# Substitutions in a nanobody against a Methylobacillus ecotin-like protein

The target is a putative ecotin-like protein from Methylobacillus.

Target sequence: MSLRPIETAIASLTMLMLQGCAHAGKLDEKVPYPQPADGYQRNVIHLPMLADEENTKLELQVGKTMQVDCNHHSFGATVVEHTVKGWGYPYYEVNSIGGPISTRMACPSGTETSKFVAAHGNGFVVRYNSKLPVVVYIPQGFELRYRTWQPVQEFQTVPQD

Starting nanobody, numbered sequentially along the chain: EVQLVESGGGLVQPGGSLTLSCAASGFTFEFNFMAWYRQAPGKKRELVAGINIYDVPGYMDSVKGRFTISRDNAKNSVYLQMNSLRAEDTAVYYCAATANVQKPLDYWGQGTLVTVSS

The predicted pose of the binder on its target:
Amino acid sequence: MSLRPIETAIASLTMLMLQGCAHAGKLDEKVPYPQPADGYQRNVIHLPMLADEENTKLELQVGKTMQVDCNHHSFGATVVEHTVKGWGYPYYEVNSIGGPISTRMACPSGTETSKFVAAHGNGFVVRYNSKLPVVVYIPQGFELRYRTWQPVQEFQTVPQD
Amino acid sequence: EVQLVESGGGLVQPGGSLTLSCAASGFTFEFNFMAWYRQAPGKKRELVAGINIYDVPGYMDSVKGRFTISRDNAKNSVYLQMNSLRAEDTAVYYCAATANVQKPLDYWGQGTLVTVSS
């Protein structure tokens, strides 16, 4: 059902007709983000605007769904921040994917299930800035996910003992 | 020198509509993040809507579904279509811009008053 009539005056902006989710321009038409290296793919997140982005953290997650036994499985990886030369715009690269590794419990036979096995390491928490797309390069065959973190309470003072 | 000039403010009945315009000059418009802020009397200035260089809009929850931001790079202009206006939308509306999206907004207009009153 394409019921986005005149109030999607975004249509006057061609592919800019979408709100909050889609994008009208291709990433490379304005800012020269690099093409992904062989074996990599480029993912783009357009973040919603928030009133207090300075107190919001963006957590990236990279992993893949695979058949696993009852043990806990994970990959290791590092997220490295780069800058588009001449623009100062960040992009992120997930490097050094290793594993998976697991715990070593005895598991009943026939109990393998399909689970998302995530990577852990440094650099997965980045700043929240909705003014820019979040551009993330990950190895092919992996999936990018994300969530946000916000404080529940303000900072509390600690009395002298 | 950067200039942002808002227009289109005025008095409107609740439930009515207004279109704000902001004409920009003095910078490469298509590479700037553009936003609308508003300030009601006695209140902090608050973000209303923004639109990035890829023409992806964003909205605060209080206006989502009622307001639409757009930009026209050929006219160096950004617009705010305001529908279903409420008394709490009464404020001075400011156009703002930055080319350096990793820093606070650099440029501000003079504002245009919107009054929603029965």

Structures and outcomes alike are computed, so each verdict reflects a predicted interface rather than a measured affinity.

## Step 1: F33Y+Y54F+Q102K

Under F33Y+Y54F+Q102K, predicted binding to the target is worse. In the starting nanobody, Phe33 of CDR1 rests on target Lys131, Tyr54 of CDR2 lies against target Leu27, Val31 and Pro133, and Gln102 of CDR3 makes a backbone hydrogen bond to target Arg127. The variant has no reliable pose, and these contacts do not tell us which substitution is costly. The starting design remains the running best.

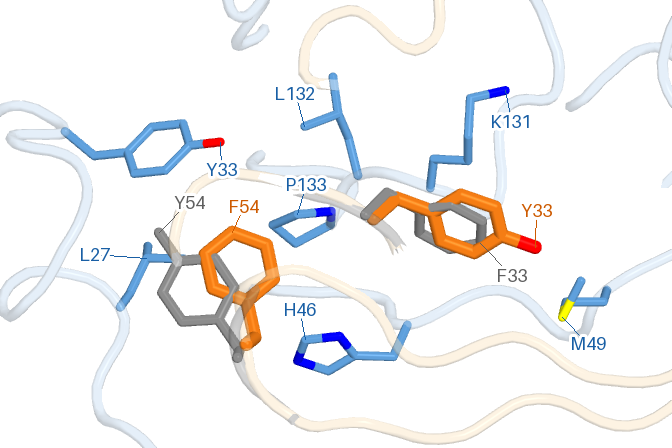
Y54F and F33Y laid onto the earlier pose, with old side chains gray, new ones orange, and target residues, including Leu27, Lys131 and Pro133, blue. Here and below, any dashes link polar atoms that lie close in one sampled model; a bond that most other predictions lack is treated as absent in the text.

## Step 2: F31E+N52Q+T98W

F31E+N52Q+T98W, compared with the running best, is predicted to reduce affinity for the target. Phe31 in CDR1 sits against target Lys30 and Trp87, Asn52 in CDR2 grazes target His46 and Lys131, and Thr98 in CDR3 has no consistent partner. Trading an aromatic ring for a carboxylate beside a tryptophan could be expensive, but the variant's placement is uncertain and the other substitutions may contribute. None is kept.

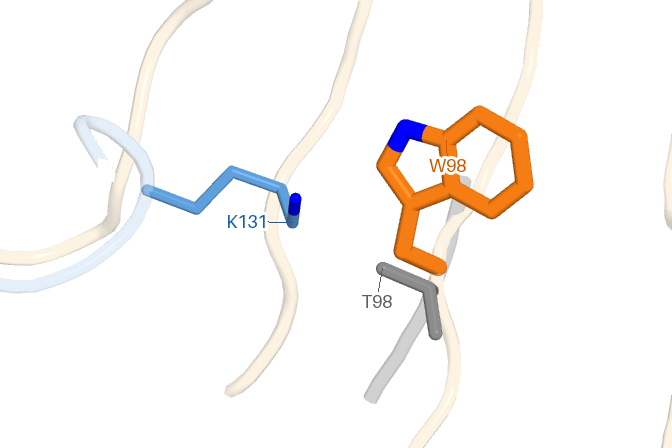
T98W superposed on the earlier pose, beside target Lys131.

## Step 3: L105R

When introduced into this binder, L105R impairs modelled binding and is dropped. Leu105 in CDR3 makes no lasting contact with the target, and the arginine variant cannot be placed with confidence, so the contacts offer no explanation. An indirect effect on the loop is possible.

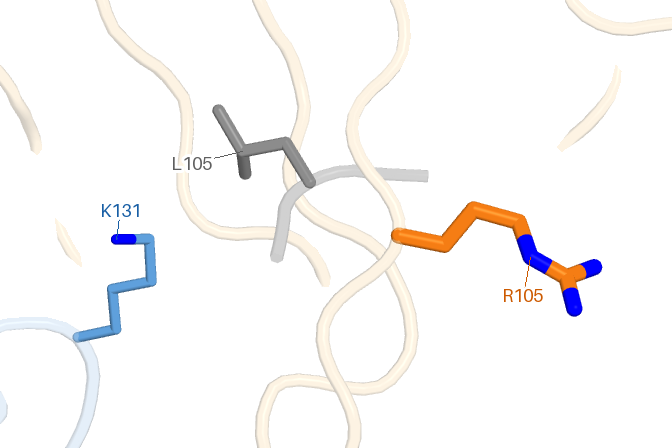
L105R, shown with target Lys131.

## Step 4: F33Y+V101T

Put simply, F33Y+V101T is predicted to make this binder stick more tightly. Tyr33 lies on target Lys131 as the phenylalanine did. In CDR3, Thr101 retains valine's packing against target Lys131 and Leu132 and its backbone hydrogen bond to target Asn129. It gives up the packing on target Tyr89, which now takes a backbone hydrogen bond from binder Ala99.

Both substitutions introduce a hydroxyl with little change of shape, and the loop may settle differently as a result. Neither can be credited alone, and both are carried forward.

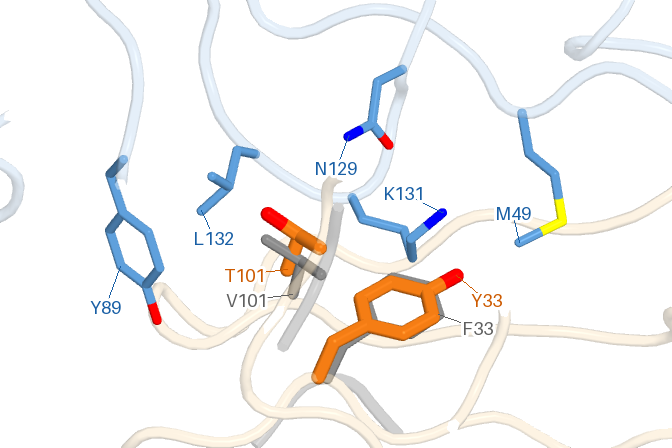
V101T and F33Y among target Met49, Tyr89, Asn129, Lys131 and Leu132.

## Step 5: Y54F+T101V

Under Y54F+T101V, computed binding is far worse. In the running best, Tyr54 nestles among target Lys26, Leu27, Lys30 and Pro133 and hydrogen bonds to the Leu27 backbone. Phenylalanine lacks the hydroxyl for that bond, while T101V undoes part of the previous step. With no dependable pose, we cannot apportion the loss, and Tyr54 and Thr101 stay.

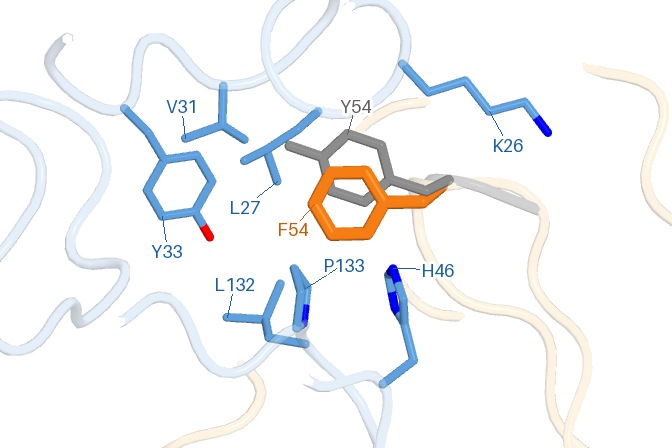
Y54F overlaid on the earlier pose, near target Lys26, Leu27, Val31 and Pro133.

## Step 6: E30K+Q102K+K103R

Compared with the running best, E30K+Q102K+K103R is predicted to reduce affinity sharply. The original residues only skim the surface: Glu30 of CDR1 at target Lys30, Gln102 around target Gly88, Pro90, Arg127 and Asn129, and Lys103 of CDR3 at target Lys131. E30K and Q102K add positive charge near basic target residues, so repulsion is a reasonable guess, though there is no trustworthy pose to confirm it. The set is discarded.

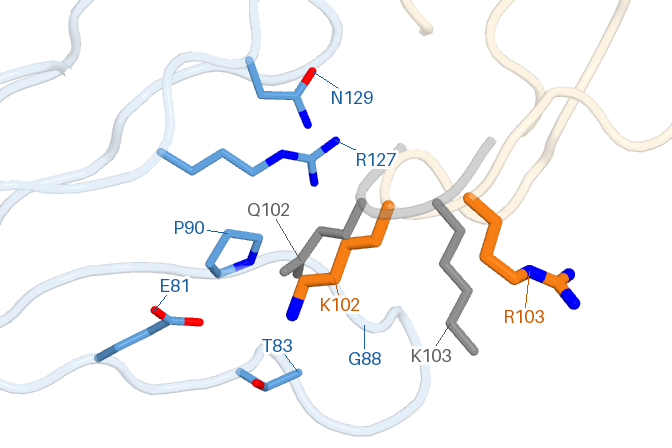
Q102K and K103R with target residues including Gly88, Pro90, Arg127 and Asn129.

## Step 7: Y33N

Introduced on its own, Y33N severely impairs predicted binding. The binder's Tyr33 packs against target Lys131, whereas the asparagine variant finds no convincing placement. An aromatic ring offers a broad face to lysine's methylene chain and charged tip, which a short amide cannot match. Since phenylalanine also makes this contact, the ring is probably what matters. Tyr33 is retained.

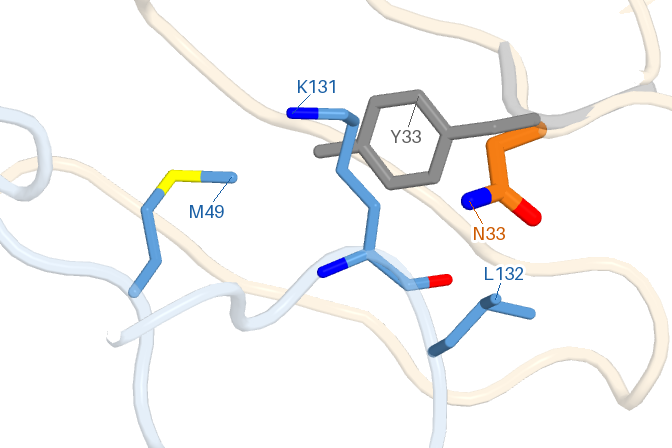
Y33N laid onto the earlier pose, with target Met49, Lys131 and Leu132.

## Step 8: N100P

In short, N100P makes the modelled binder stick more tightly. Asn100 in CDR3 has no stable partner, but Pro100 packs against target Tyr89, Lys131 and Leu132 and makes a backbone hydrogen bond to target Asn129.

The neighbouring contacts reorganize. Binder Thr98 gains packing on target Lys131, binder Gln102 gains a backbone hydrogen bond to that lysine, and binder Thr101 leaves it for target Tyr89. Binder Ala99 loses its bond to that tyrosine, and binder Ile53 its packing on target Lys30. Proline plausibly supplies a compact nonpolar surface while restraining the loop in a useful shape. It joins the running best.

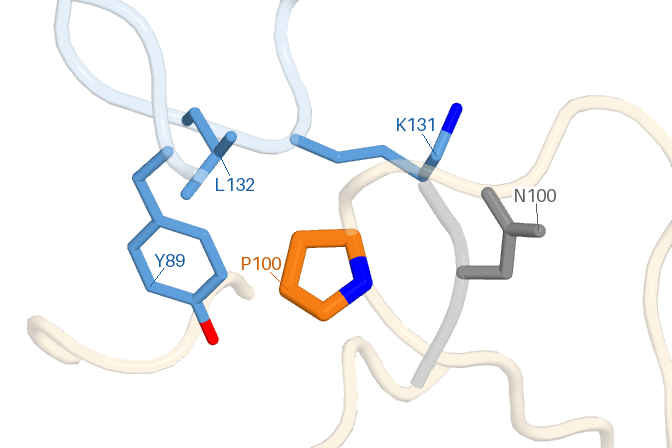
N100P by target Tyr89, Lys131 and Leu132, with the old binder laid onto the new pose.

## Step 9: Y54F

Under Y54F alone, predicted binding is essentially unaffected. Phe54 keeps the packing on target Lys26, Leu27, Lys30 and Pro133 and adds target Val31. Tyrosine's hydrogen bonds to target Lys26 and Leu27 disappear, while binder Ile53 gains a backbone hydrogen bond to target Lys30.

The hydroxyl therefore seems dispensable here. That cautions against blaming Y54F alone for steps 1 and 5, although CDR3 differs in those designs. The running best keeps Tyr54.

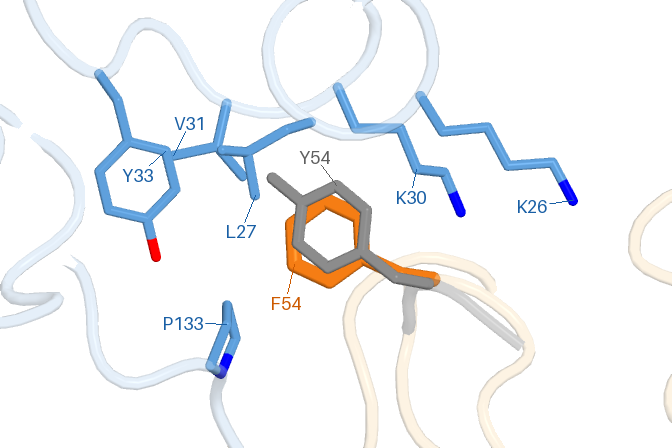
Y54F amid target Lys26, Leu27, Lys30, Val31 and Pro133.

## Step 10: T101P

T101P, relative to the running best, is expected to reduce affinity greatly. Binder Thr101 leans on target Tyr89, and the proline variant has no well-defined pose. Directly after Pro100, another proline removes a backbone NH and tightly restricts the chain, perhaps excluding the shape this stretch needs. It is not adopted.

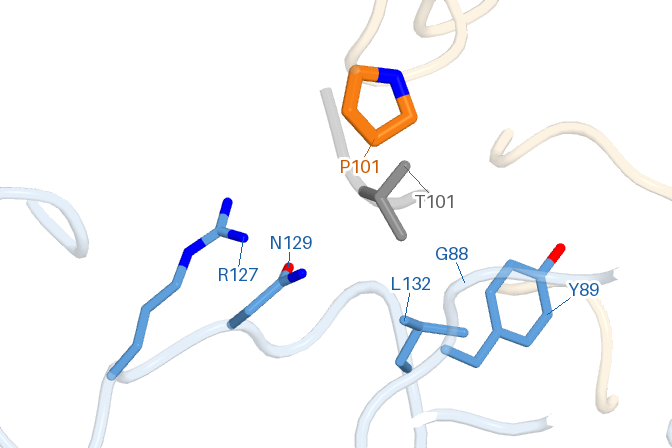
T101P superposed on the earlier pose, near target Tyr89, Arg127, Asn129 and Leu132.

## Step 11: G50K+Y54L

When introduced together, G50K+Y54L badly impair computed binding. Gly50 in CDR2 only brushes target Met49, and there may be little room for a long, charged side chain. Leucine at binder position 54 stays hydrophobic but lacks the flat ring that lies between the target's Lys26–Lys30 helix and Pro133. Either change could hurt, and the new contacts cannot be reliably modelled. Both are set aside.

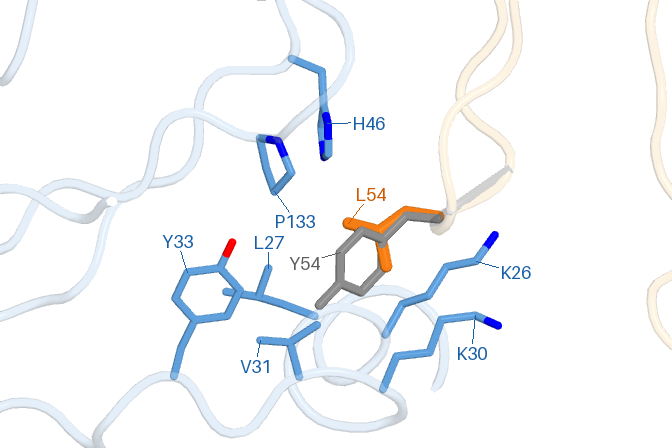
Y54L overlaid on the earlier pose, with target Lys26, Leu27, Lys30 and Pro133.

## Step 12: G50F+P100W

Put simply, G50F+P100W is predicted to make this binder stick far less tightly. A bulky ring replaces the glycine near target Met49, and another replaces the proline fitted against target Tyr89, Lys131 and Leu132. No credible pose emerges. Crowding at either site or loss of proline's restraint could be responsible, so the case against enlarging Gly50 remains circumstantial. The running best is unchanged.

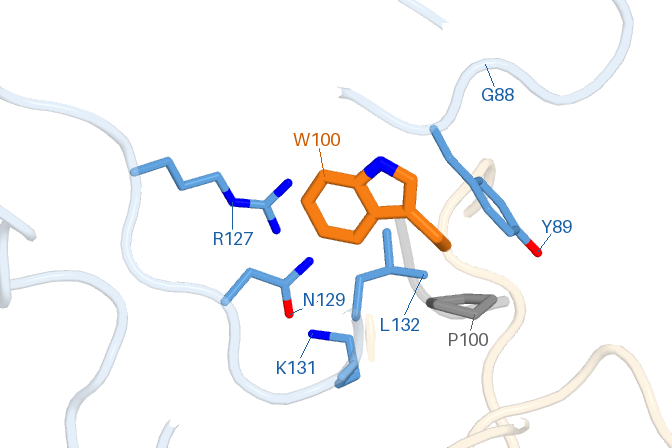
P100W laid onto the earlier pose, among target Tyr89, Asn129, Lys131 and Leu132.

## Step 13: T98Q+A99W

Under T98Q+A99W, modelled binding is worse. In CDR3, Gln98 preserves threonine's contact with target Lys131, and Trp99 packs against target Tyr89, whereas alanine merely grazes the lysine. Binder Phe31 and Ile53 gain backbone hydrogen bonds to target Tyr89 and Lys30, respectively, while binder Tyr54 and Gln102 lose theirs to target Lys26 and Lys131.

This exchange does not clearly explain the decline, but it shows that a new aromatic contact need not improve the whole interface. Neither substitution is kept.

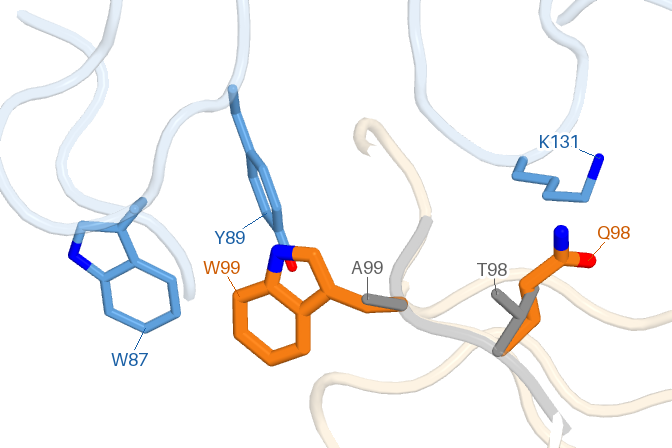
A99W and T98Q with target Trp87, Tyr89 and Lys131.

## Step 14: T101L+K103R+P104N

T101L+K103R+P104N, compared with the running best, is predicted to enhance affinity for the target. Leu101 keeps threonine's contact with target Tyr89, reaches target Leu132 and adds a backbone hydrogen bond to target Arg127. Arg103 exchanges lysine's salt bridge with target Glu54 for packing on target Arg127, bringing like charges close. Binder position 104 has no steady partner before or after, and binder Tyr54 loses its backbone bond to target Lys26.

Leucine may suit this nonpolar patch, and arginines can stack despite their charge, but no substitution is isolated here. All three are carried forward.

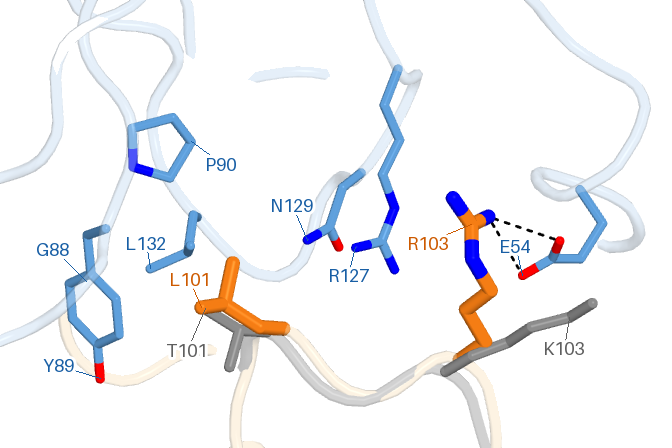
T101L and K103R near target Glu54, Tyr89, Arg127 and Leu132.

## Step 15: L105P

When introduced into this binder, L105P improves predicted binding and enters the running best. Neither side chain makes a persistent target contact. Elsewhere, binder Pro100 loses its packing on target Lys131 and binder Leu101 its packing on target Leu132, so the contacts do not account for the gain. Proline may favor a productive CDR3 conformation in a way that leucine and arginine do not.

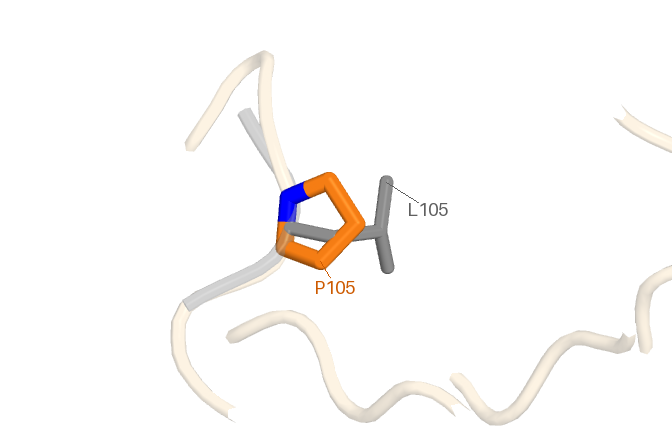
L105P, with no target residue near enough to draw.

## Step 16: N52W

In plain terms, N52W is expected to make this binder stick much less tightly. By now Asn52 in CDR2 packs against target Lys131, as do binder Tyr33 and Thr98. The tryptophan variant cannot be positioned reliably, and its indole may simply be too large for that shared space. Asn52 stays.

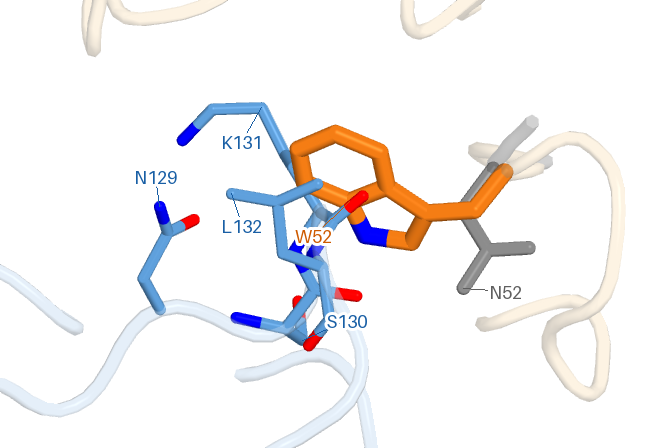
N52W superposed on the earlier pose, beside target Asn129, Ser130, Lys131 and Leu132.

## The final design and what this target wants

The overall best is the design from step 15, which differs from the start by F33Y+N100P+V101L+K103R+P104N+L105P. Its interface is confidently modelled, and its predicted binding is far better than the starting nanobody's.

Final sequence: EVQLVESGGGLVQPGGSLTLSCAASGFTFEFNYMAWYRQAPGKKRELVAGINIYDVPGYMDSVKGRFTISRDNAKNSVYLQMNSLRAEDTAVYYCAATAPLQRNPDYWGQGTLVTVSS

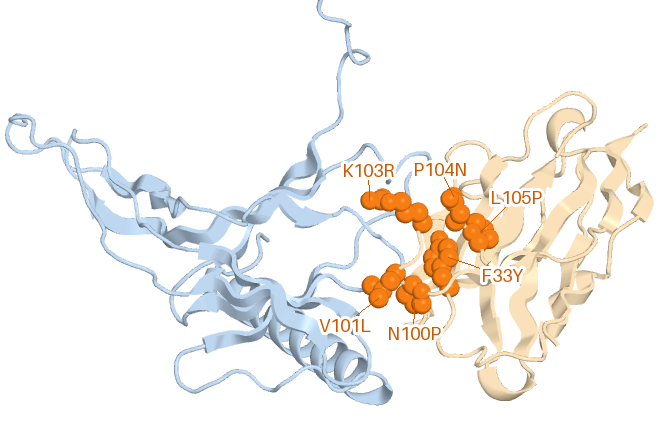
The whole final complex, with the target pale blue, the binder pale orange and side chains that differ from the start as orange spheres.

The predictions favor a binder that surrounds target Lys131, using an aromatic ring at binder position 33, modest side chains such as Asn52 and Thr98, and a backbone hydrogen bond from Gln102. They also favor a ring at binder position 54 against the target helix and Pro133, where tyrosine and phenylalanine perform about equally when compared directly. Further packing comes from binder Phe31 on target Trp87, binder Val56 on target His46, and framework Leu47 and Met60 on target Met49, though none is tested alone.

In CDR3, the favored arrangement places nonpolar Pro100 and Leu101 against target Tyr89, with backbone hydrogen bonds to target Asn129 and Arg127. Binder Arg103 lies against target Glu54 and Arg127, and binder Pro105 appears to help indirectly.

The predictions argue against asparagine at binder position 33, tryptophan at 52, proline at 101 and arginine at 105. More tentatively, since the evidence comes from combined substitutions, they discourage bulk at 50 and 98–100, glutamate at 31, leucine at 54 and lysine at 30 or 102.